# Tuning a Minibinder Against an InsJ-like Helix-Turn-Helix Protein

The starting design is an 88-residue minibinder that lays its second helix across its target, an insertion element IS150 protein InsJ-like helix-turn-helix domain-containing protein from Actinomycetes.

Target sequence: MELTSQERAELQALVYSPDVVATVATRARIVLWHAEGRQKKDVAALAGVSRPTVDLWLNRYVTQGIAGLLDRPRGAGREQVPCPGRKLGR

Starting binder: HHEERPGETPEERRARRMMRRMMRRMSQYQRNQVAVLAIMISAGRIKDAKELLAAIKTLELEDIIDAAESPKEFQEFLNNIVIVAKAQ

Predicted complex (target, then binder):
Amino acid sequence: MELTSQERAELQALVYSPDVVATVATRARIVLWHAEGRQKKDVAALAGVSRPTVDLWLNRYVTQGIAGLLDRPRGAGREQVPCPGRKLGR
Amino acid sequence: HHEERPGETPEERRARRMMRRMMRRMSQYQRNQVAVLAIMISAGRIKDAKELLAAIKTLELEDIIDAAESPKEFQEFLNNIVIVAKAQ
């Protein structure tokens, strides 16, 4: 994954933002570490999460940008599929 | 951090205060949404309040609308976010 200078600056700003929770900052780190060329297993170890969790946030970033790194409130049975613009496993 | 910013204009200071006052009515999730939008403005991806409103709709970040008590209050909030984010 290659990031533009603008994309990198946004993710770095999110990592150090005093206004976001640590989990959101970690997701931004996941994207930055992967973009630096680290393997997903190493990113998972650095972030303290599973490889499927790394895949989730990388896909969210690819489909939705930095807004995709936010938690959505879990309400009454909302669907958990990826963004409609891309299908997993195809 | 609550530290004052040197060189800030009175308009920027007022906008920051009004923005944070409305953000106190928000959930943590809503404040995260605002932080993301402000970052996009600072990086140049969003240039003004009209583009900010369009981004909110396109990215499905409408939860922040719920914190406003009227369309006018919401519009003022958007303008204040742009002022504050561009000052950074």

All structures here are model-generated, and all binding effects are predicted from them rather than measured.

On binder helix 2, V36, I39 and M40 cover a hydrophobic patch formed by target A13, L14, I66 and L70, while binder Q28 and Y29 reach target loops. Salt bridges flank the patch, joining binder R45 to target E10 and binder E60 to target R72.

Each round alters the working design, meaning the best binder so far. Residues are the binder's unless marked as the target's.

## Round 1: M40H

In complex with the target, M40H is predicted to be a strongly affinity-reducing change. M40, on helix 2, rests against target I66, whereas the histidine variant cannot be reliably placed. A rigid, polar ring probably suits this greasy spot less than flexible methionine does. M40 stays.

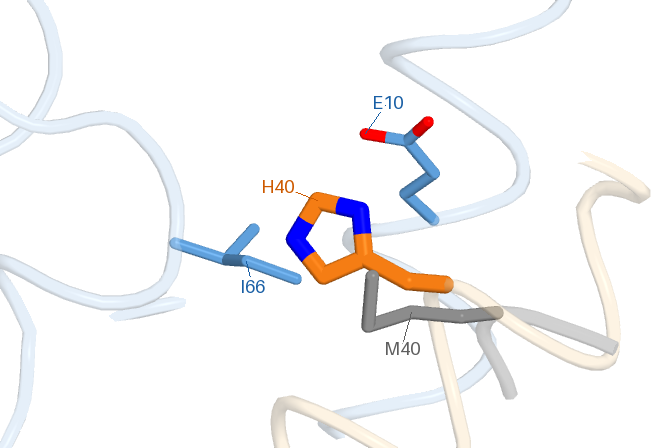
M40H near target E10 and I66, with the old side chain gray, the new one orange and target residues blue. Here and below, any dashes link polar atoms that lie close in one sampled model; some don't hold up in repeat predictions, and the text doesn't count them.

## Round 2: D63F

What D63F does, basically, is leave predicted binding about as it was. D63, on helix 4, only grazes target P73, and phenylalanine finds no lasting partner. Y29 loses its contact with target L70 at no evident cost. The swap is not kept.

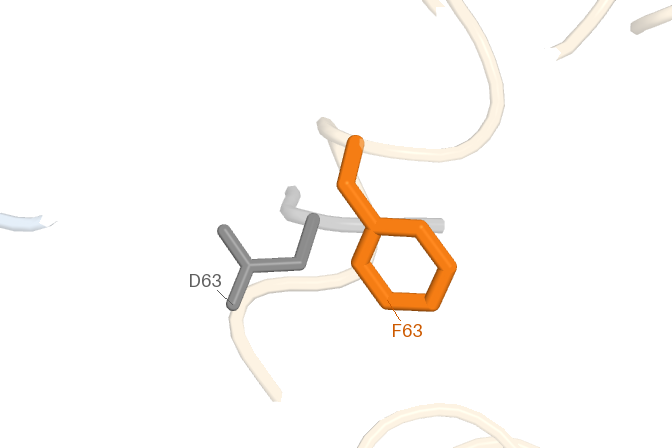
D63F, with the old binder laid onto the new pose and no target residue close enough to draw.

## Round 3: N32W

N32W renders the binder far less potent in predicted binding. N32, on helix 2, lightly brushes target D19, V20, V21, V24 and L70. With tryptophan, no dependable binding arrangement emerges, suggesting that the double ring is too bulky for this space. N32 stays.

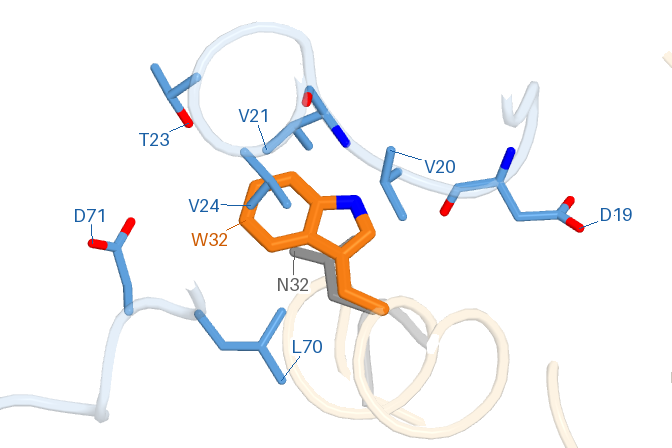
The N32W variant laid onto the earlier pose, near target D19, V20, V21, V24 and L70.

## Round 4: V36Y

V36Y is modelled as a sharply affinity-reducing swap. Valine on helix 2 nestles against target I66 and L70, but the tyrosine variant's placement is uncertain. The patch likely accommodates a compact hydrophobic group better than a long phenol. V36 stays.

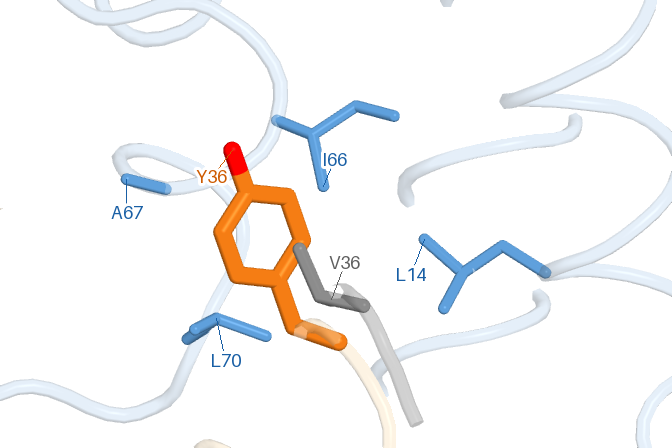
V36Y beside target L14, I66, A67 and L70.

## Round 5: L53A+I65V

What L53A+I65V does is boost predicted binding. Both swaps shrink hydrophobic side chains, on helices 3 and 4 respectively. Neither position holds a contact with the target before or after, so contacts do not explain the gain, and neither swap can be credited alone. Both enter the working design.

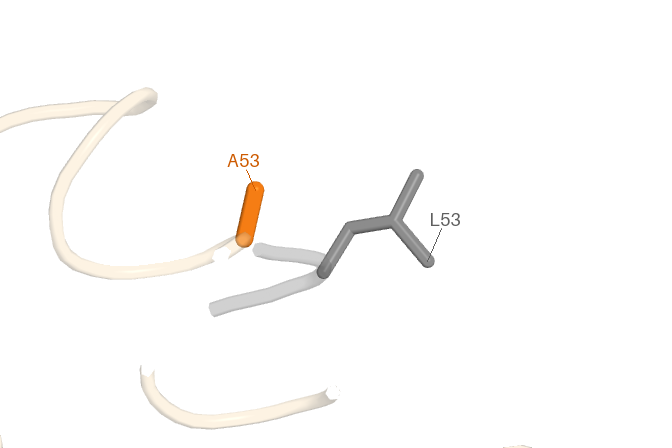
L53A, with the old binder laid onto the new pose and no target residue near enough to show.

## Round 6: A43S

A43S makes the binder more potent in modelled binding. Alanine on helix 2 lies against target E10 and forms a backbone hydrogen bond to target Q6. Serine preserves both and adds a hydrogen bond to target E10. A hydroxyl that meets the carboxylate with little added bulk plausibly explains the gain. S43 is carried forward.

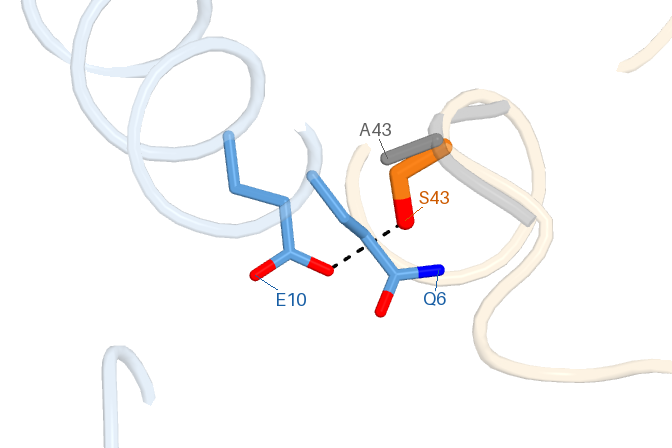
A43S with target Q6 and E10.

## Round 7: P71E

P71E is computed to be an affinity-enhancing change. Neither proline nor glutamate at this helix 5 position engages the target consistently, so the contacts leave the cause open. E71 joins the working design.

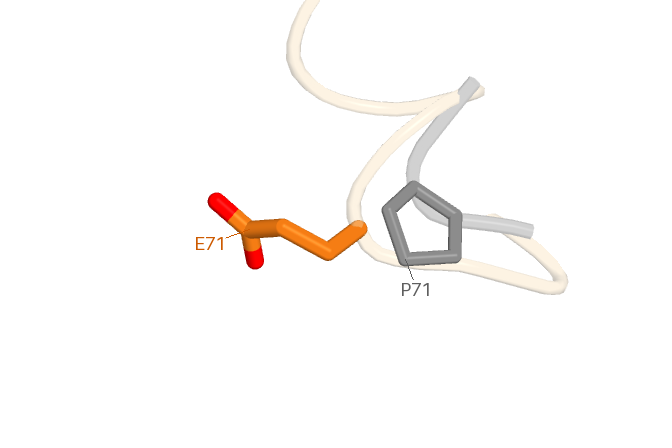
P71E, with no target residue within drawing range.

## Round 8: S43V

Basically, S43V reduces predicted binding. Valine leans on target A9 and E10 but gives up the hydrogen bonds to target Q6 and E10. Elsewhere, Y29 gains packing with target L70 and R45 with target E10, while I39 loses its contact with target I66. The new packing apparently cannot repay these losses. S43 stays.

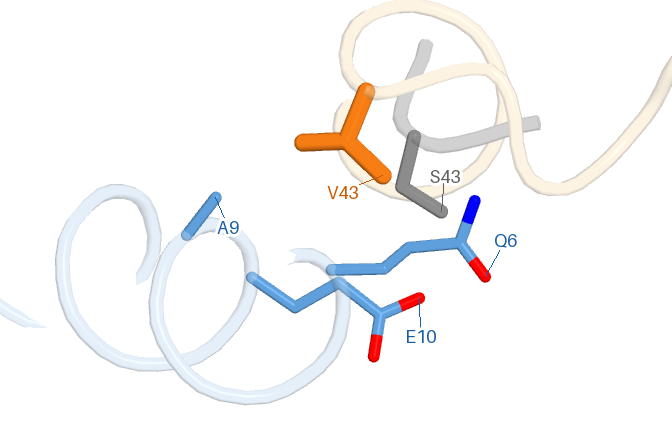
S43V with target Q6, A9 and E10.

## Round 9: L59N

L59N is expected to render the binder more potent at binding the target. Both side chains touch target A67 from helix 3, and V36 now reaches that alanine too. The smaller, polar asparagine may let helix 2 settle more snugly. N59 is adopted.

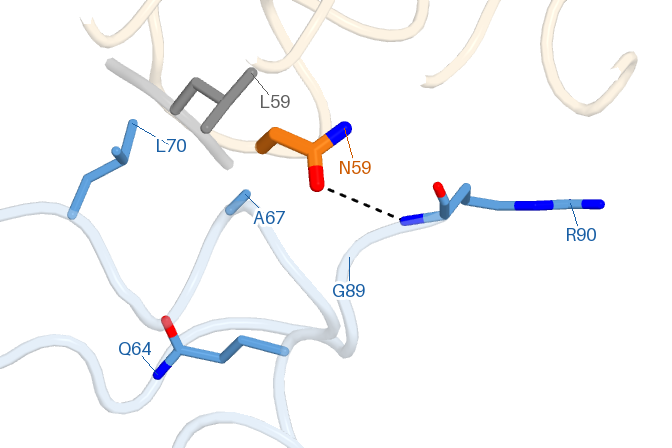
L59N among target Q64, A67 and L70.

## Round 10: E60P

For the complex, E60P is predicted to be a heavily affinity-reducing change. This loop residue trades its salt bridge with target R72 for contact with target P73, and the binder shifts. Losing the charge pair is a likely cause, though proline's constrained backbone may contribute. E60 stays.

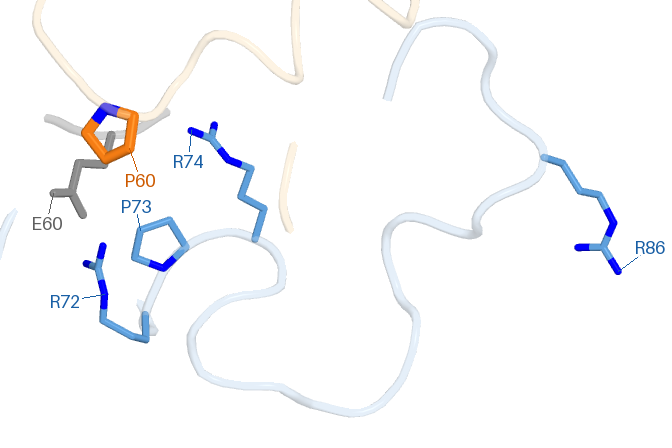
E60P near target R72, P73 and R74.

## Round 11: D63Y

What D63Y does is weaken computed binding. Aspartate skims target P73, and tyrosine merely skims target R74 instead. Such faint contacts do not explain the loss, particularly as phenylalanine was tolerated in an earlier design. D63 stays.

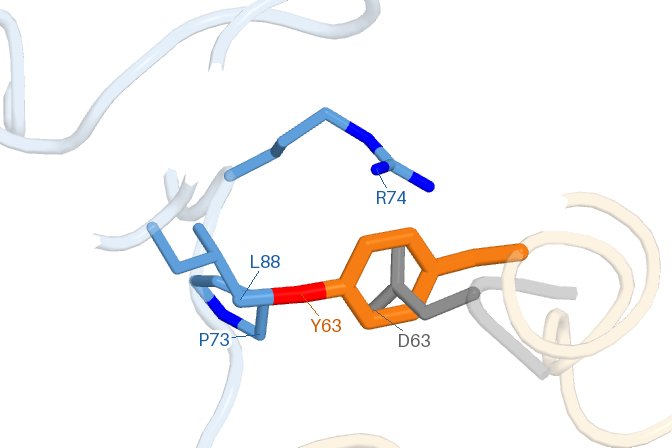
D63Y near target P73, R74 and L88.

## Round 12: M40D+N59Y

M40D+N59Y leaves the binder much less potent in predicted binding. D40 scarcely reaches target I66, while Y59 contacts target L70 as well as A67. The binder moves: Q88 meets target Y16, but N32 loses packing with target V20 and S43 with target E10. A charge beside the hydrophobic patch is a plausible culprit, although the two effects cannot be separated. Both swaps are dropped.

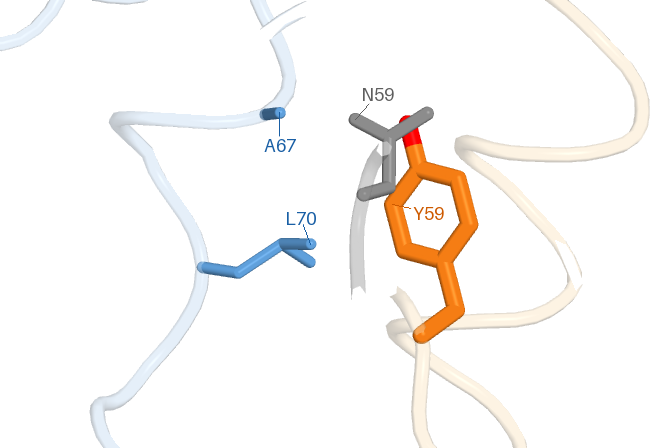
N59Y near target A67 and L70, with the old binder laid onto the new pose.

## Round 13: I39Y+E60Q

I39Y+E60Q is modelled as a severely affinity-reducing pair. Beforehand, I39 on helix 2 fits among target E10, A13, L14 and I66, and E60 pairs with target R72. Afterwards, there is no trustworthy model of the complex. Crowding by tyrosine, loss of the charge, or both could be responsible. Neither swap is kept.

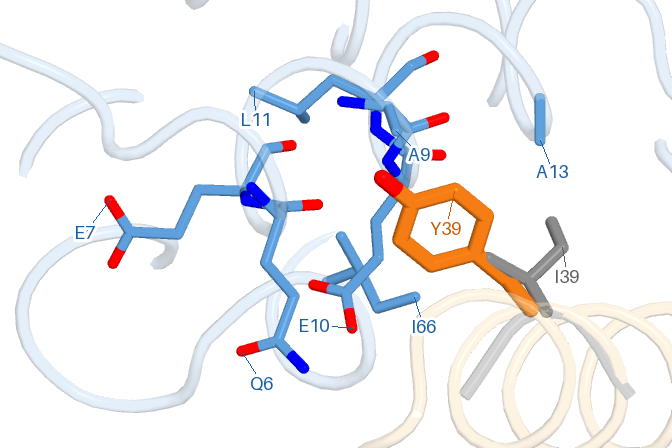
I39Y laid onto the earlier pose, near target E10, A13 and I66.

## Round 14: Q28V+N32Y

What Q28V+N32Y does is cut predicted binding steeply. Q28 touches target V21 and hydrogen-bonds to the backbone of target D19; valine does neither. Y32 spreads over target D19, V20, V21 and L70 but lacks asparagine's hydrogen bond to the target V21 backbone. The binder repositions, and M23 parts from target D19. The lost hydrogen bonds may matter, but neither swap is tested alone. Both are discarded.

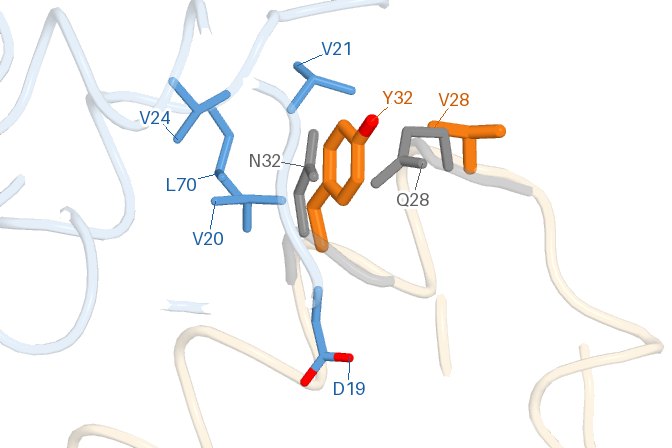
Q28V+N32Y with target D19, V20, V21, V24 and L70.

## Round 15: R45Y

R45Y renders the binder far less potent in computed binding. Arginine reaches from a loop to form a salt bridge with target E10, which neutral tyrosine cannot do. The variant finds no convincing placement, suggesting that this charge pair helps anchor the binder. R45 stays.

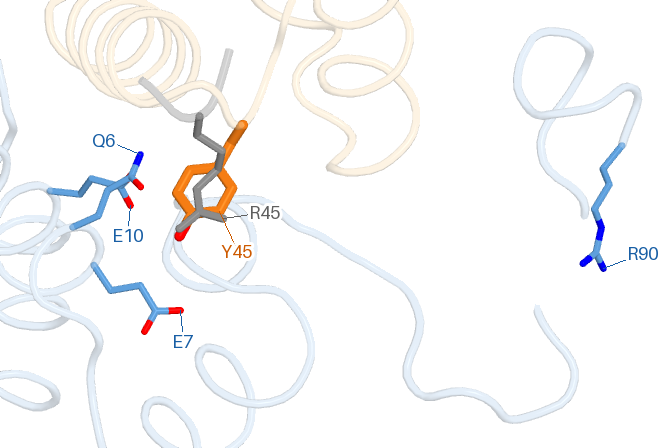
R45Y near target Q6, E7 and E10.

## Round 16: S43T

S43T is predicted to be an affinity-reducing change. Threonine hydrogen-bonds to target Q6 and touches target A9 and E10, but lacks serine's hydrogen bond to that glutamate. N32 gains contact with target L70 yet loses its bond to target V21, while M23 leaves target D19 and V36 leaves target A67. As with valine, branching near the backbone may spoil the fit. S43 stays.

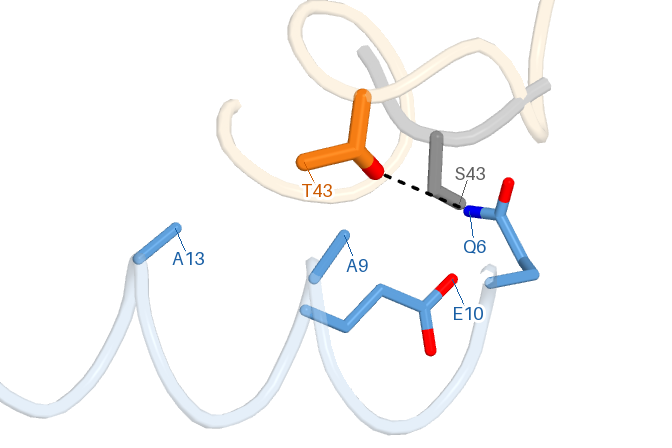
S43T with target Q6, A9, E10 and A13.

## Round 17: H1L

In essence, H1L leaves modelled binding where it was. In the working design, the N-terminal histidine has no stable partner. Leucine reaches target D19, but the binder shifts, separating M23 from target D19 and N32 from target V20. Gain and losses may cancel. H1 stays.

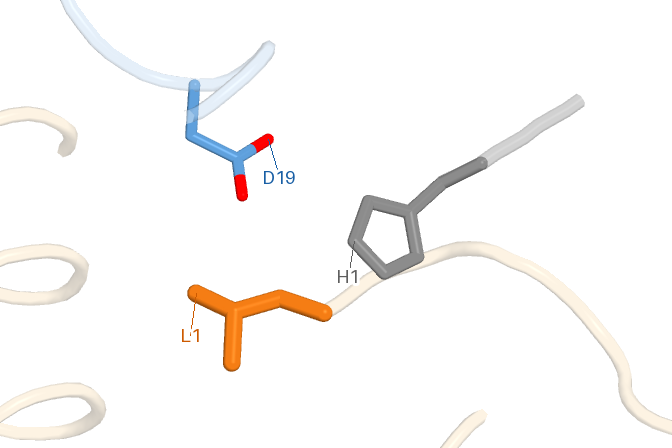
H1L near target D19, with the old binder laid onto the new pose.

## Round 18: N32E

N32E is predicted to make the binder more potent at binding the target. Glutamate keeps the contact with target V20 and the hydrogen bond to the target V21 backbone, and also reaches target L70. Y29 gains contact with target L70 and L61 with target A67, while M23 loses target D19. Unlike the aromatic rings, a slender chain seems to add reach while preserving the polar anchor. E32 is kept.

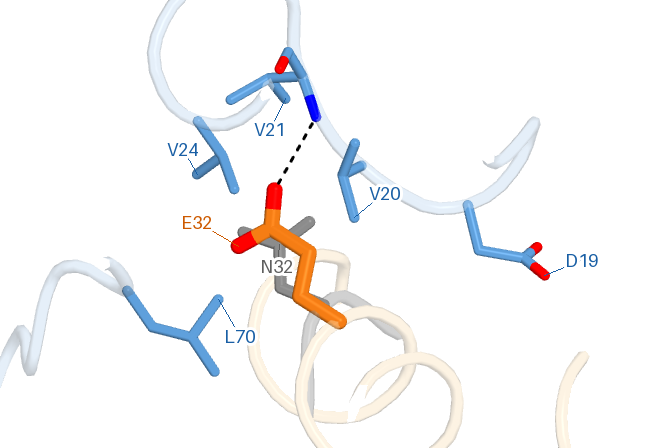
N32E with target D19, V20, V21, V24 and L70.

## The resulting design

The best design carries N32E+A43S+L53A+L59N+I65V+P71E. Its predicted binding is far better than the starting design's, and its interface is modelled with confidence.

Final binder: HHEERPGETPEERRARRMMRRMMRRMSQYQREQVAVLAIMISSGRIKDAKELAAAIKTNELEDIVDAAESEKEFQEFLNNIVIVAKAQ

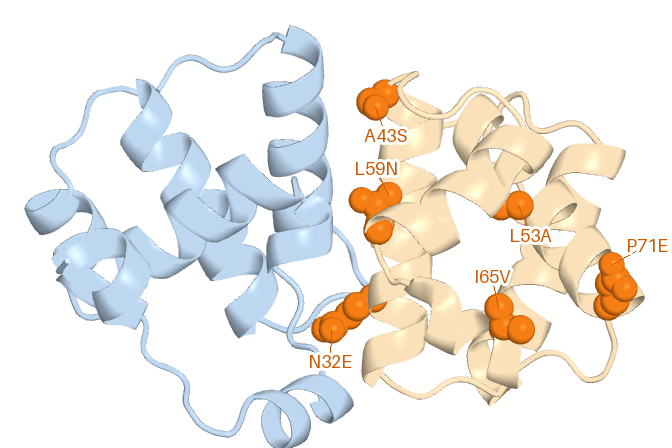
The whole final complex, with the target pale blue, the binder pale orange and side chains that differ from the start as orange spheres.

## What this target wants

The predictions favor a helix presenting nonaromatic, hydrophobic V36, I39 and M40 to the patch around target I66, with Y29 lying along target residues 70 to 73. Around this core they favor hydrogen bonds: Q28 and E32 to the backbone of target D19 and V21, and a small, unbranched S43 to target E10. They also favor complementary charges, with R45 facing target E10 and E60 facing target R72. Beside target A67, where L61 also rests, asparagine is preferred to leucine at 59. L53A+I65V and P71E improve predicted binding for reasons the contacts do not reveal.

The predictions disfavor bulky rings at 32 and 36, polar replacements at 40, branched side chains at 43, and swaps that remove either salt bridge. Valine at 28 and tyrosine at 39 or 59 remain suspect, though each appears only in a paired swap.